Bacterioferritin is a bacterial iron-storage protein built from helical subunits. The site considered here lies near the C-terminus of the chain, where two helices and a short connecting loop present hydrophobic side chains beside several glutamates.

The target sequence: MNKEIIIKHLNKSLTGELTSIRQYFLHSTILKDSGINKLAEKMKEELDEELEHANKLAERILLLKGIPNFQDTNEISKYDGKFTKDTIRKILEDNLKLEEEGLKDYREAISVAEKERDFVSVILLEELLKNEEEHYHWIEEQIALIELIGVENYLKTQM

The starting binder, a 118-residue nanobody: EVQLVESGGGLVQPGGSLRLSCAASDYPLEDANTGWYRQAPGKGREFVAAIKRDGSTIYADSVKGRFTISRDNSKNTVYLQMNSLRAEDTAVYYCAAVVFLDPLSLYWGQGTQVTVSS

In silico complex, binder last:
């Protein structure tokens, strides 16, 4: 088992989770400040789940005698200080893109762990992949609802 | 190619009832978010009601308590039960569905006329 390549991919997924934590935190704060309270609370729930994912990844890296990388981050969603109807679409689309990137990283990590016969990492990563797919589908449902009923009606459901 | 066909429109007296149907072909509505819009002469389309894949419903304030949206998966049909109809409900009613393809795709029916008049 090549622990170095497994640790490298676990750390790539960890960086993705830490990026997601920062982005959902930002979005929860913006939405709460704007009075969109149900959506803000959902973003906080997503933040808490991503923290659990980051914890599990870091614990696995440590068990493999690796060093969890908390220094690297990816760019997150940018907020220009103007909350408009377009802000809601942007928040959801940016989160969907981030979830999509995370799914890609988890699938790659699973492939590597399988090749190296690290089956305990495979089980963990499959669990995390399933949870990330649920997050992706939830965001997709929100975007679909906006498309169907319009942003104004959607916002009324989220206050 | 998803096709939506509305039916059940017509002329009805104030206080009366109608049930509109939206039948879909080539896609199961249990896997779509489906809704009703209406358009009165000289006005834009306005949202009326929606039913999500999970069965939860959303209503415009103007129709709450009078209209009920429902779905029959065995007939691949979404219904709009319209009670206590008023003259201001007079419009062409359109069915719309968002299907979860990549990309998300929105489809419209051709509409059915509802006229509330003495």
């Amino acid at each position: 088992m090549n622990k170095e390549i497994i640790i490298k991919h676990l750390n790539k997924s960890l960086t993705g989770e830490l990026t997601s934590i920062r982005q959902y935190f930002l979005h929860s704060t913006i939405l709460k400040d704007s009075g969109i309270n149900k959506l803000a609370e959902k973003m906080k729930e997503e933040l808490d789940e991503e923290l659990e994912h980051a914890n599990k990844l870091a614990e696995r890296i440590l068990l493999l005698k690796g060093i969890p990388n908390f220094q690297d981050t990816n760019e997150i969603s940018k907020y220009d200080g103007k909350f408009t109807k377009d802000t809601i679409r942007k928040i959801l689309e940016d989160n969907l893109k981030l979830e999509e990137e995370g799914l890609k990283d988890y699938r790659e990590a699973i492939s590597v762990a399988e090749k190296e016969r690290d089956f305990v990492s495979v089980i963990l990563l499959e669990e995390l992949l399933k949870n990330e797919e649920e997050h992706y589908h939830w965001i997709e449902e929100q975007i679909a609802l906006i498309e169907l009923i319009g942003v104004e009606n959607y916002l009324k459901t989220q206050m | 190619e998803v096709q939506l066909v509305e039916s059940g429109g017509g002329l009805v007296q104030p206080g009366g009832s109608l049930r509109l149907s939206c039948a879909a072909s080539d896609y199961p509505l249990e896997d779509a978010n489906t809704g009703w819009y209406r358009q009165a002469p000289g006005k834009g389309r306005e949202f009326v009601a929606a039913i999500k894949r999970d069965g939860s419903t959303i209503y415009a304030d103007s129709v709450k308590g009078r209209f009920t949206i429902s779905r029959d998966n065995s007939k691949n049909t979404v219904y709009l039960q319209m009670n206590s109809l008023r003259a201001e409900d007079t419009a062409v009613y359109y069915c719309a569905a968002v299907v979860f393809l990549d990309p998300l795709s929105l489809y419209w029916g051709q509409g059915t006329q509802v006229t509330v008049s003495s």

Residues are numbered sequentially along each chain, not by an antibody scheme. All structures and binding effects came from evaluating computer-modelled interfaces, and none was measured.

At the start, the binder's Asn33 (CDR1) and Arg53 (CDR2) made a hydrogen bond and a salt bridge, respectively, to target Glu141. Its framework residues Tyr37 and Phe47 and its CDR2 residue Ile58 covered the stretch from target Leu145 to Thr157, while Val98, Phe100 and Leu104 of CDR3 gathered around target Ala144. This design was the first baseline, the best so far, on which each mutant was built and against which it was judged.

I58L+L104I was predicted to bind much more weakly. Ile58 had rested on target Leu145, Ile149 and Thr157, and Leu104 on target Glu140, Ile143 and Ala144, but the mutant could not be placed reliably. Both substitutions only move a branch point, which suggested that shape mattered at one or both positions.

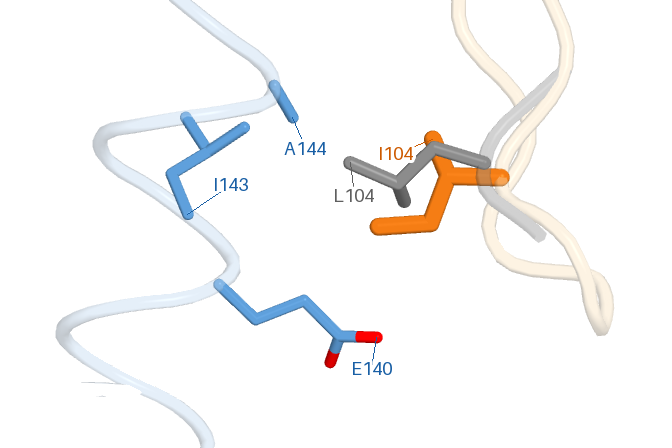
L104I near target Glu140, Ile143 and Ala144, with the mutant laid onto the baseline pose, the old side chain gray, the new one orange and the target blue. Throughout, dashed lines are the polar contacts of just the one model drawn; the discussion ignores those that don't recur across predictions.

G35N+I58Y was predicted to impair binding severely, and no dependable binding mode emerged. Binder Gly35, in CDR1, had only grazed target Leu148. Asparagine may have crowded that spot, or tyrosine may have been too bulky for the patch under Ile58.

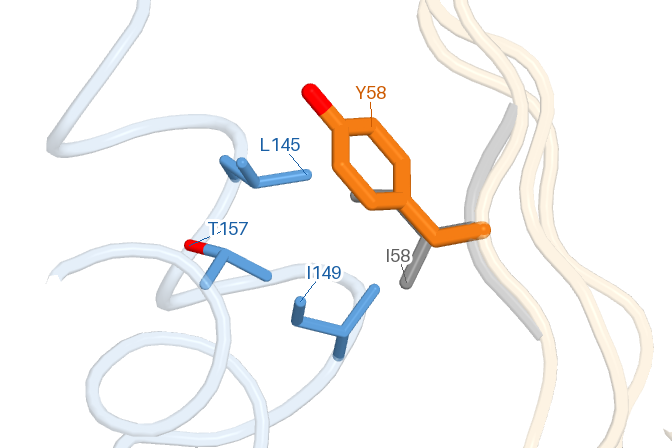
I58Y, overlaid on the baseline pose, with target Leu145, Ile149 and Thr157.

A96S+F100Y was predicted to be strongly deleterious. In CDR3, Ala96 had sat at the edge of target Leu148, and Phe100 had lain across target Glu140, Glu141 and Ala144. Each substitution added a hydroxyl, which is costly to bury without a partner, but the mutant's placement was too uncertain to check that idea.

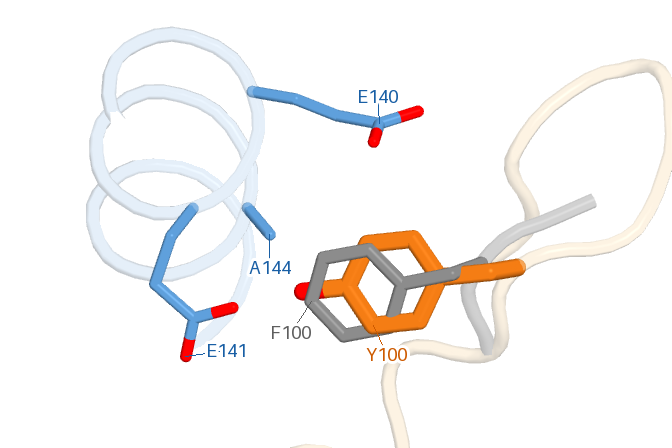
F100Y, overlaid on the baseline pose, with target Glu140, Glu141 and Ala144.

I58L+L106F was predicted to bind far more weakly, with no trustworthy model of the complex. Leu106, in CDR3, had only brushed target Glu147. The recurrence of I58L cast suspicion on leucine there, although the larger ring at 106 could also have contributed.

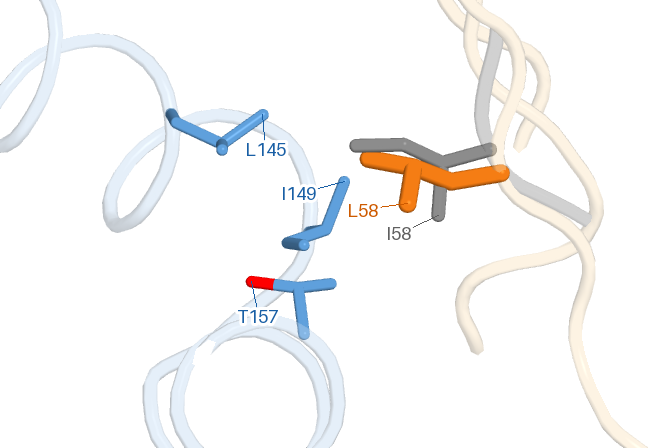
I58L beside target Leu145, Ile149 and Thr157.

N33L+F100H was predicted to improve binding and became the baseline. Binder position 33 traded its hydrogen bond to target Glu141 for packing against Glu141, Ala144 and Leu145. His100 kept none of the phenylalanine's contacts consistently, and binder Leu104 lost touch with target Glu140. Leucine's nonpolar coverage was the likelier source of the gain, though the substitutions were not tested separately.

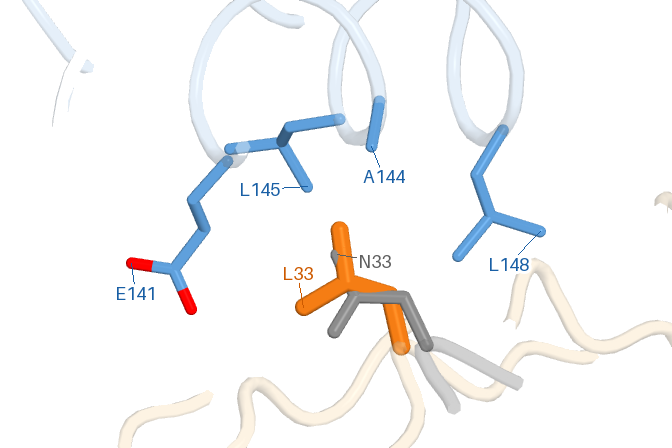
N33L among target Glu141, Ala144, Leu145 and Leu148.

L33W+K52M+L104K was predicted to impair binding. Trp33 still reached target Glu141 and Leu145 but no longer Ala144. In CDR2, Met52 lost the lysine's faint touch on Leu145, while Lys104 gave up the leucine's packing on target Glu147 and formed no lasting salt bridge.

The binder also shifted, perhaps to accommodate tryptophan. Its Ile58 moved from target Leu145 toward Asn153, and new hydrogen bonds, from Tyr37 to the backbone of target Glu147 and from His100 to target Glu141, apparently did not compensate.

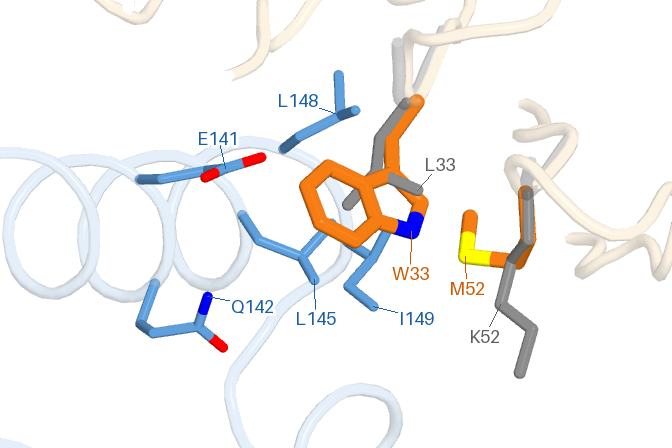
L33W and K52M near target Glu141, Leu145 and Leu148, with the baseline binder laid onto the mutant's pose.

S56A+L104P was predicted to bind more tightly, and both substitutions were carried forward. Position 56, in CDR2, had no stable contact as either serine or alanine. Pro104 kept the leucine's contact with target Glu147 and added Ala144, although binder Tyr37 stopped packing against target Leu148. Proline's compact ring may have suited the helix surface or stiffened CDR3.

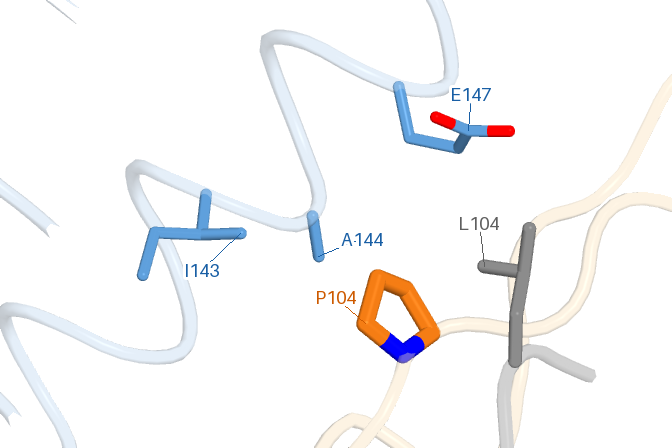
L104P alongside target Ile143, Ala144 and Glu147.

I58A+D102N was predicted to be highly deleterious and yielded no convincing pose. Asp102, in CDR3, had been near the like-charged target Glu140, so neutralizing it might have relieved repulsion. Any such benefit was probably outweighed by removing most of the Ile58 side chain, which had been covering target Leu145 and Thr157.

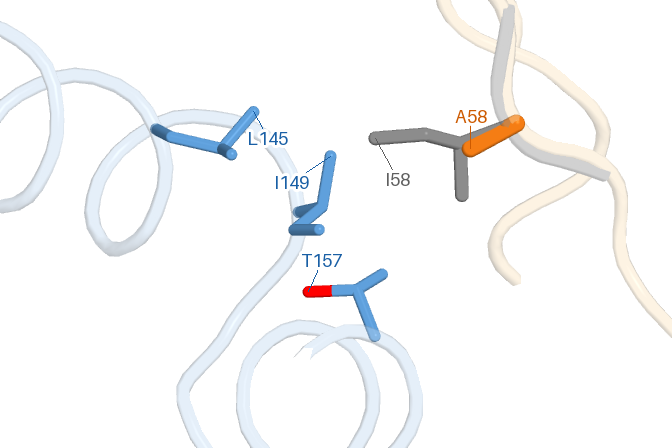
I58A, overlaid on the baseline pose, with target Leu145, Ile149 and Thr157.

E30R+D102E+P104L was predicted to bind more weakly. Position 30, in CDR1, stayed off the target with either charge, and Glu102 found no consistent partner. Leu104 touched target Ala144 but lost proline's contact with Glu147. That fitted a preference for proline without proving it.

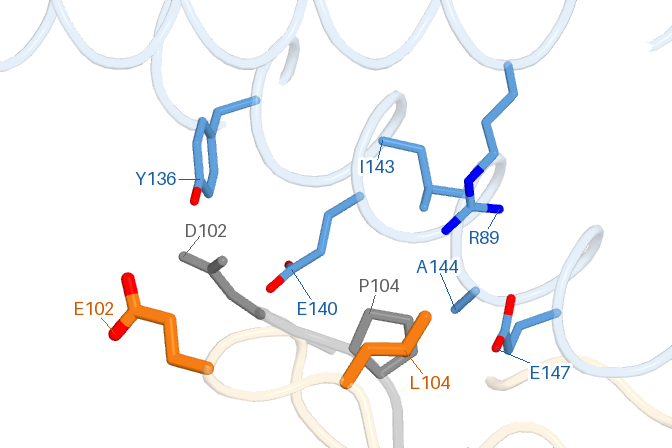
P104L and D102E near target Glu140, Ile143, Ala144 and Glu147.

T34F+A96Y+D102E was predicted to impair binding greatly. Binder Thr34, in CDR1, and Ala96 had both just skimmed target Leu148, and with aromatic rings in their place the nanobody docked differently. Phe34 made no sustained contact, Tyr96 met target Phe119, and Glu102 paired with target Lys56. The rings may have been incompatible with the original arrangement.

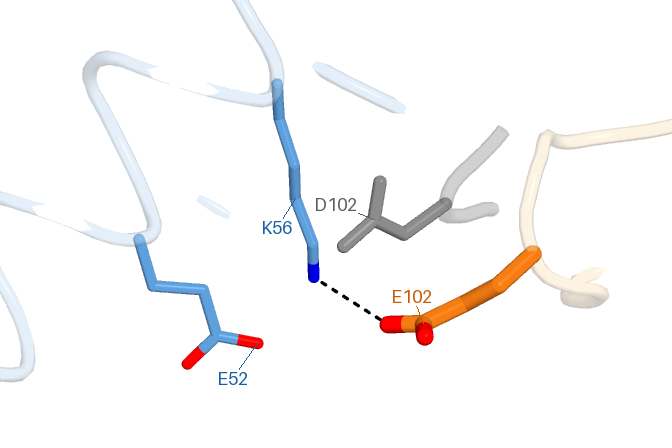
D102E with target Glu52 and Lys56, with the baseline binder laid onto the mutant's pose.

T34I+I58L was predicted to bind much more weakly. Neither the light contact of Thr34 with target Leu148 nor the packing of Ile58 on Leu145 and Thr157 could be followed into the mutant, whose position was uncertain. Leucine at 58 had now fared badly with three different partners, making it the likely common cause.

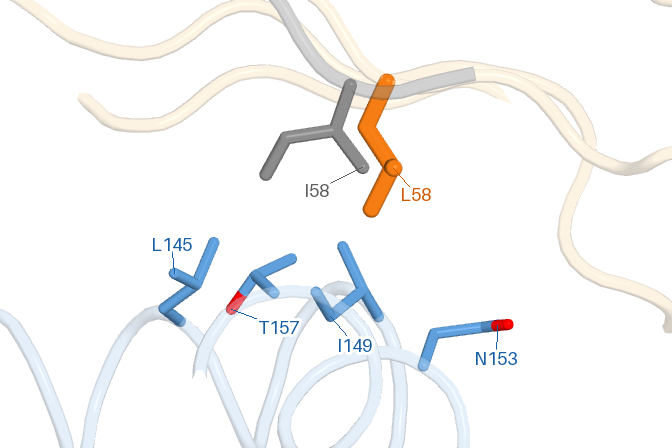
I58L with target Leu145, Ile149, Asn153 and Thr157.

L33G+R53I+L101I was predicted to be roughly neutral, so the baseline stayed. Gly33 gave up leucine's packing on target Ala144 and Leu145 and merely grazed Leu148. Ile53 lost the arginine's by then marginal contact with target Glu141, and Ile101, in CDR3, lost the leucine's contact with Glu140. These losses did not explain the even result, and because the binder took a different pose, they said little about tolerance in the original one.

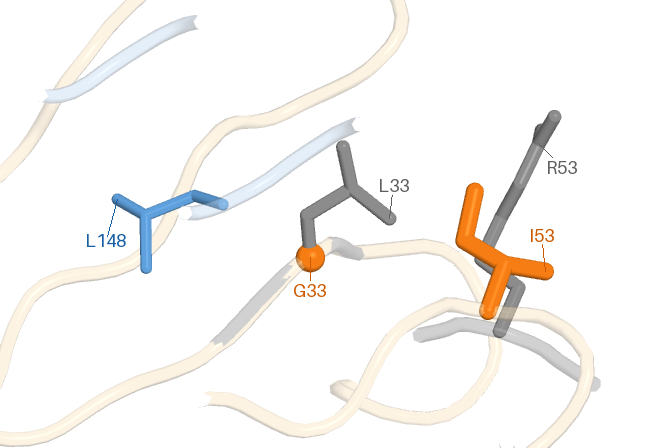
L33G and R53I with target Leu148, with the baseline binder laid onto the mutant's pose.

R53L+L101W was predicted to be strongly deleterious. Leu53, like the arginine, hardly touched target Glu141. Trp101 only brushed target Glu140, where leucine had packed, and binder Val98 lost Glu147. Removing a positive charge near glutamates may have hurt, but the previous mutant had also done so, and these modest changes did not account for so large a drop.

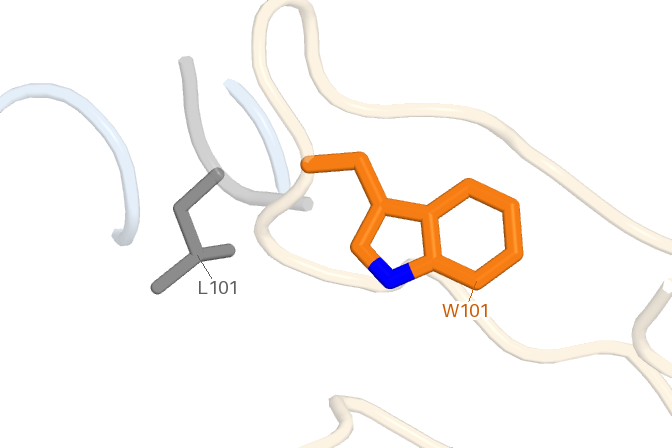
L101W, with the baseline binder laid onto the mutant's pose and no target residue near enough to draw.

D31Y+V99L+H100F was predicted to be beneficial and became the new baseline. Positions 31 (CDR1) and 99 (CDR3) had no persistent target contact before or after. The restored Phe100 lay across target Glu140, Glu141 and Ala144, plausibly covering the alanine and the glutamates' nonpolar stems better than histidine had.

Elsewhere in the binder, Tyr37 regained target Leu148, Pro104 exchanged Ala144 for Glu140, and Val98 lost Glu147. Phenylalanine was the most visible explanation for the gain, but indirect effects of the other substitutions remained possible.

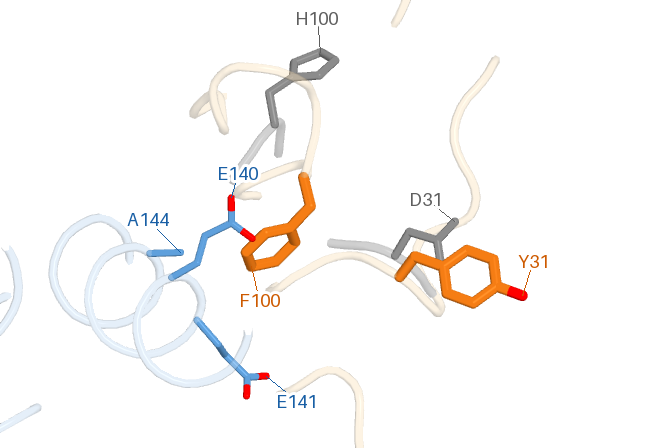
H100F and D31Y with target Glu140, Glu141 and Ala144.

I58V+V98Y was predicted to bind far more weakly. Val58, just one carbon shorter than isoleucine, kept target Thr157 but lost Leu145 and Ile149. Tyr98 kept target Ala144 but exchanged Leu148 for Glu147, and binder Pro104 lost Glu140. Both substitutions thus gave up contact with the target's large hydrophobic residues, a likely reason for the decline.

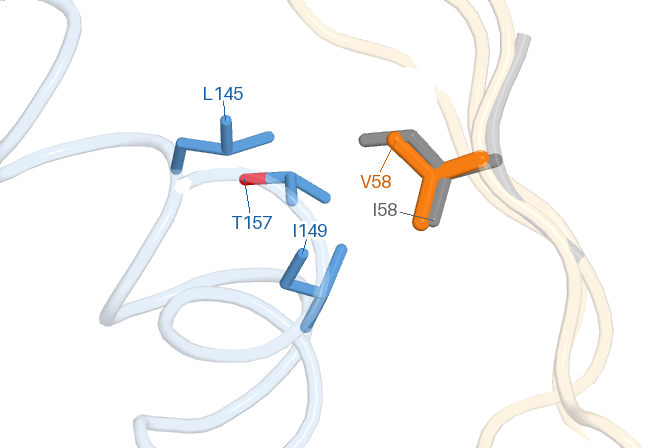
I58V beside target Leu145, Ile149 and Thr157.

The best design overall was therefore the D31Y+V99L+H100F mutant, which differed from the start by D31Y+N33L+S56A+V99L+L104P. It was predicted to bind much more tightly than the starting nanobody, with moderate confidence in the modelled interface.

Its sequence: EVQLVESGGGLVQPGGSLRLSCAASDYPLEYALTGWYRQAPGKGREFVAAIKRDGATIYADSVKGRFTISRDNSKNTVYLQMNSLRAEDTAVYYCAAVLFLDPPSLYWGQGTQVTVSS

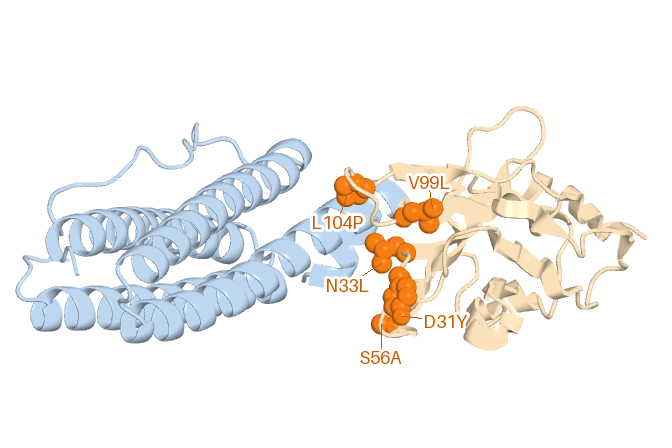
The whole final complex, with the target pale blue, the binder pale orange and side chains that differ from the start as orange spheres.

For this target, the predictions favored closely fitted nonpolar side chains over Ala144, Leu145, Leu148 and Ile149. On the binder, that meant a medium-sized leucine at 33, a small valine at 98, a phenylalanine ring at 100 and a compact proline at 104. Isoleucine at 58 had the most consistent support, since every mutant replacing it was predicted to be far worse, though always alongside another substitution.

Around this core, binder Tyr37 packed on target Leu148 and hydrogen-bonded to its backbone, Phe47 covered target Ile149 and Asn153, and Lys52 lay against target Leu145. Complementary charges completed the final model, with binder Arg53 paired to target Glu141 and binder Asp61 to target Lys156.

The predictions argued against reshaping position 58, against bulky aromatics at 33, 34, 96, 98 or 101, and against lysine at 104, with the caution that each was tried only in combination. New hydrogen bonds or salt bridges did not rescue mutants that moved out of position, and the favored designs were those that kept the hydrophobic patch snugly covered.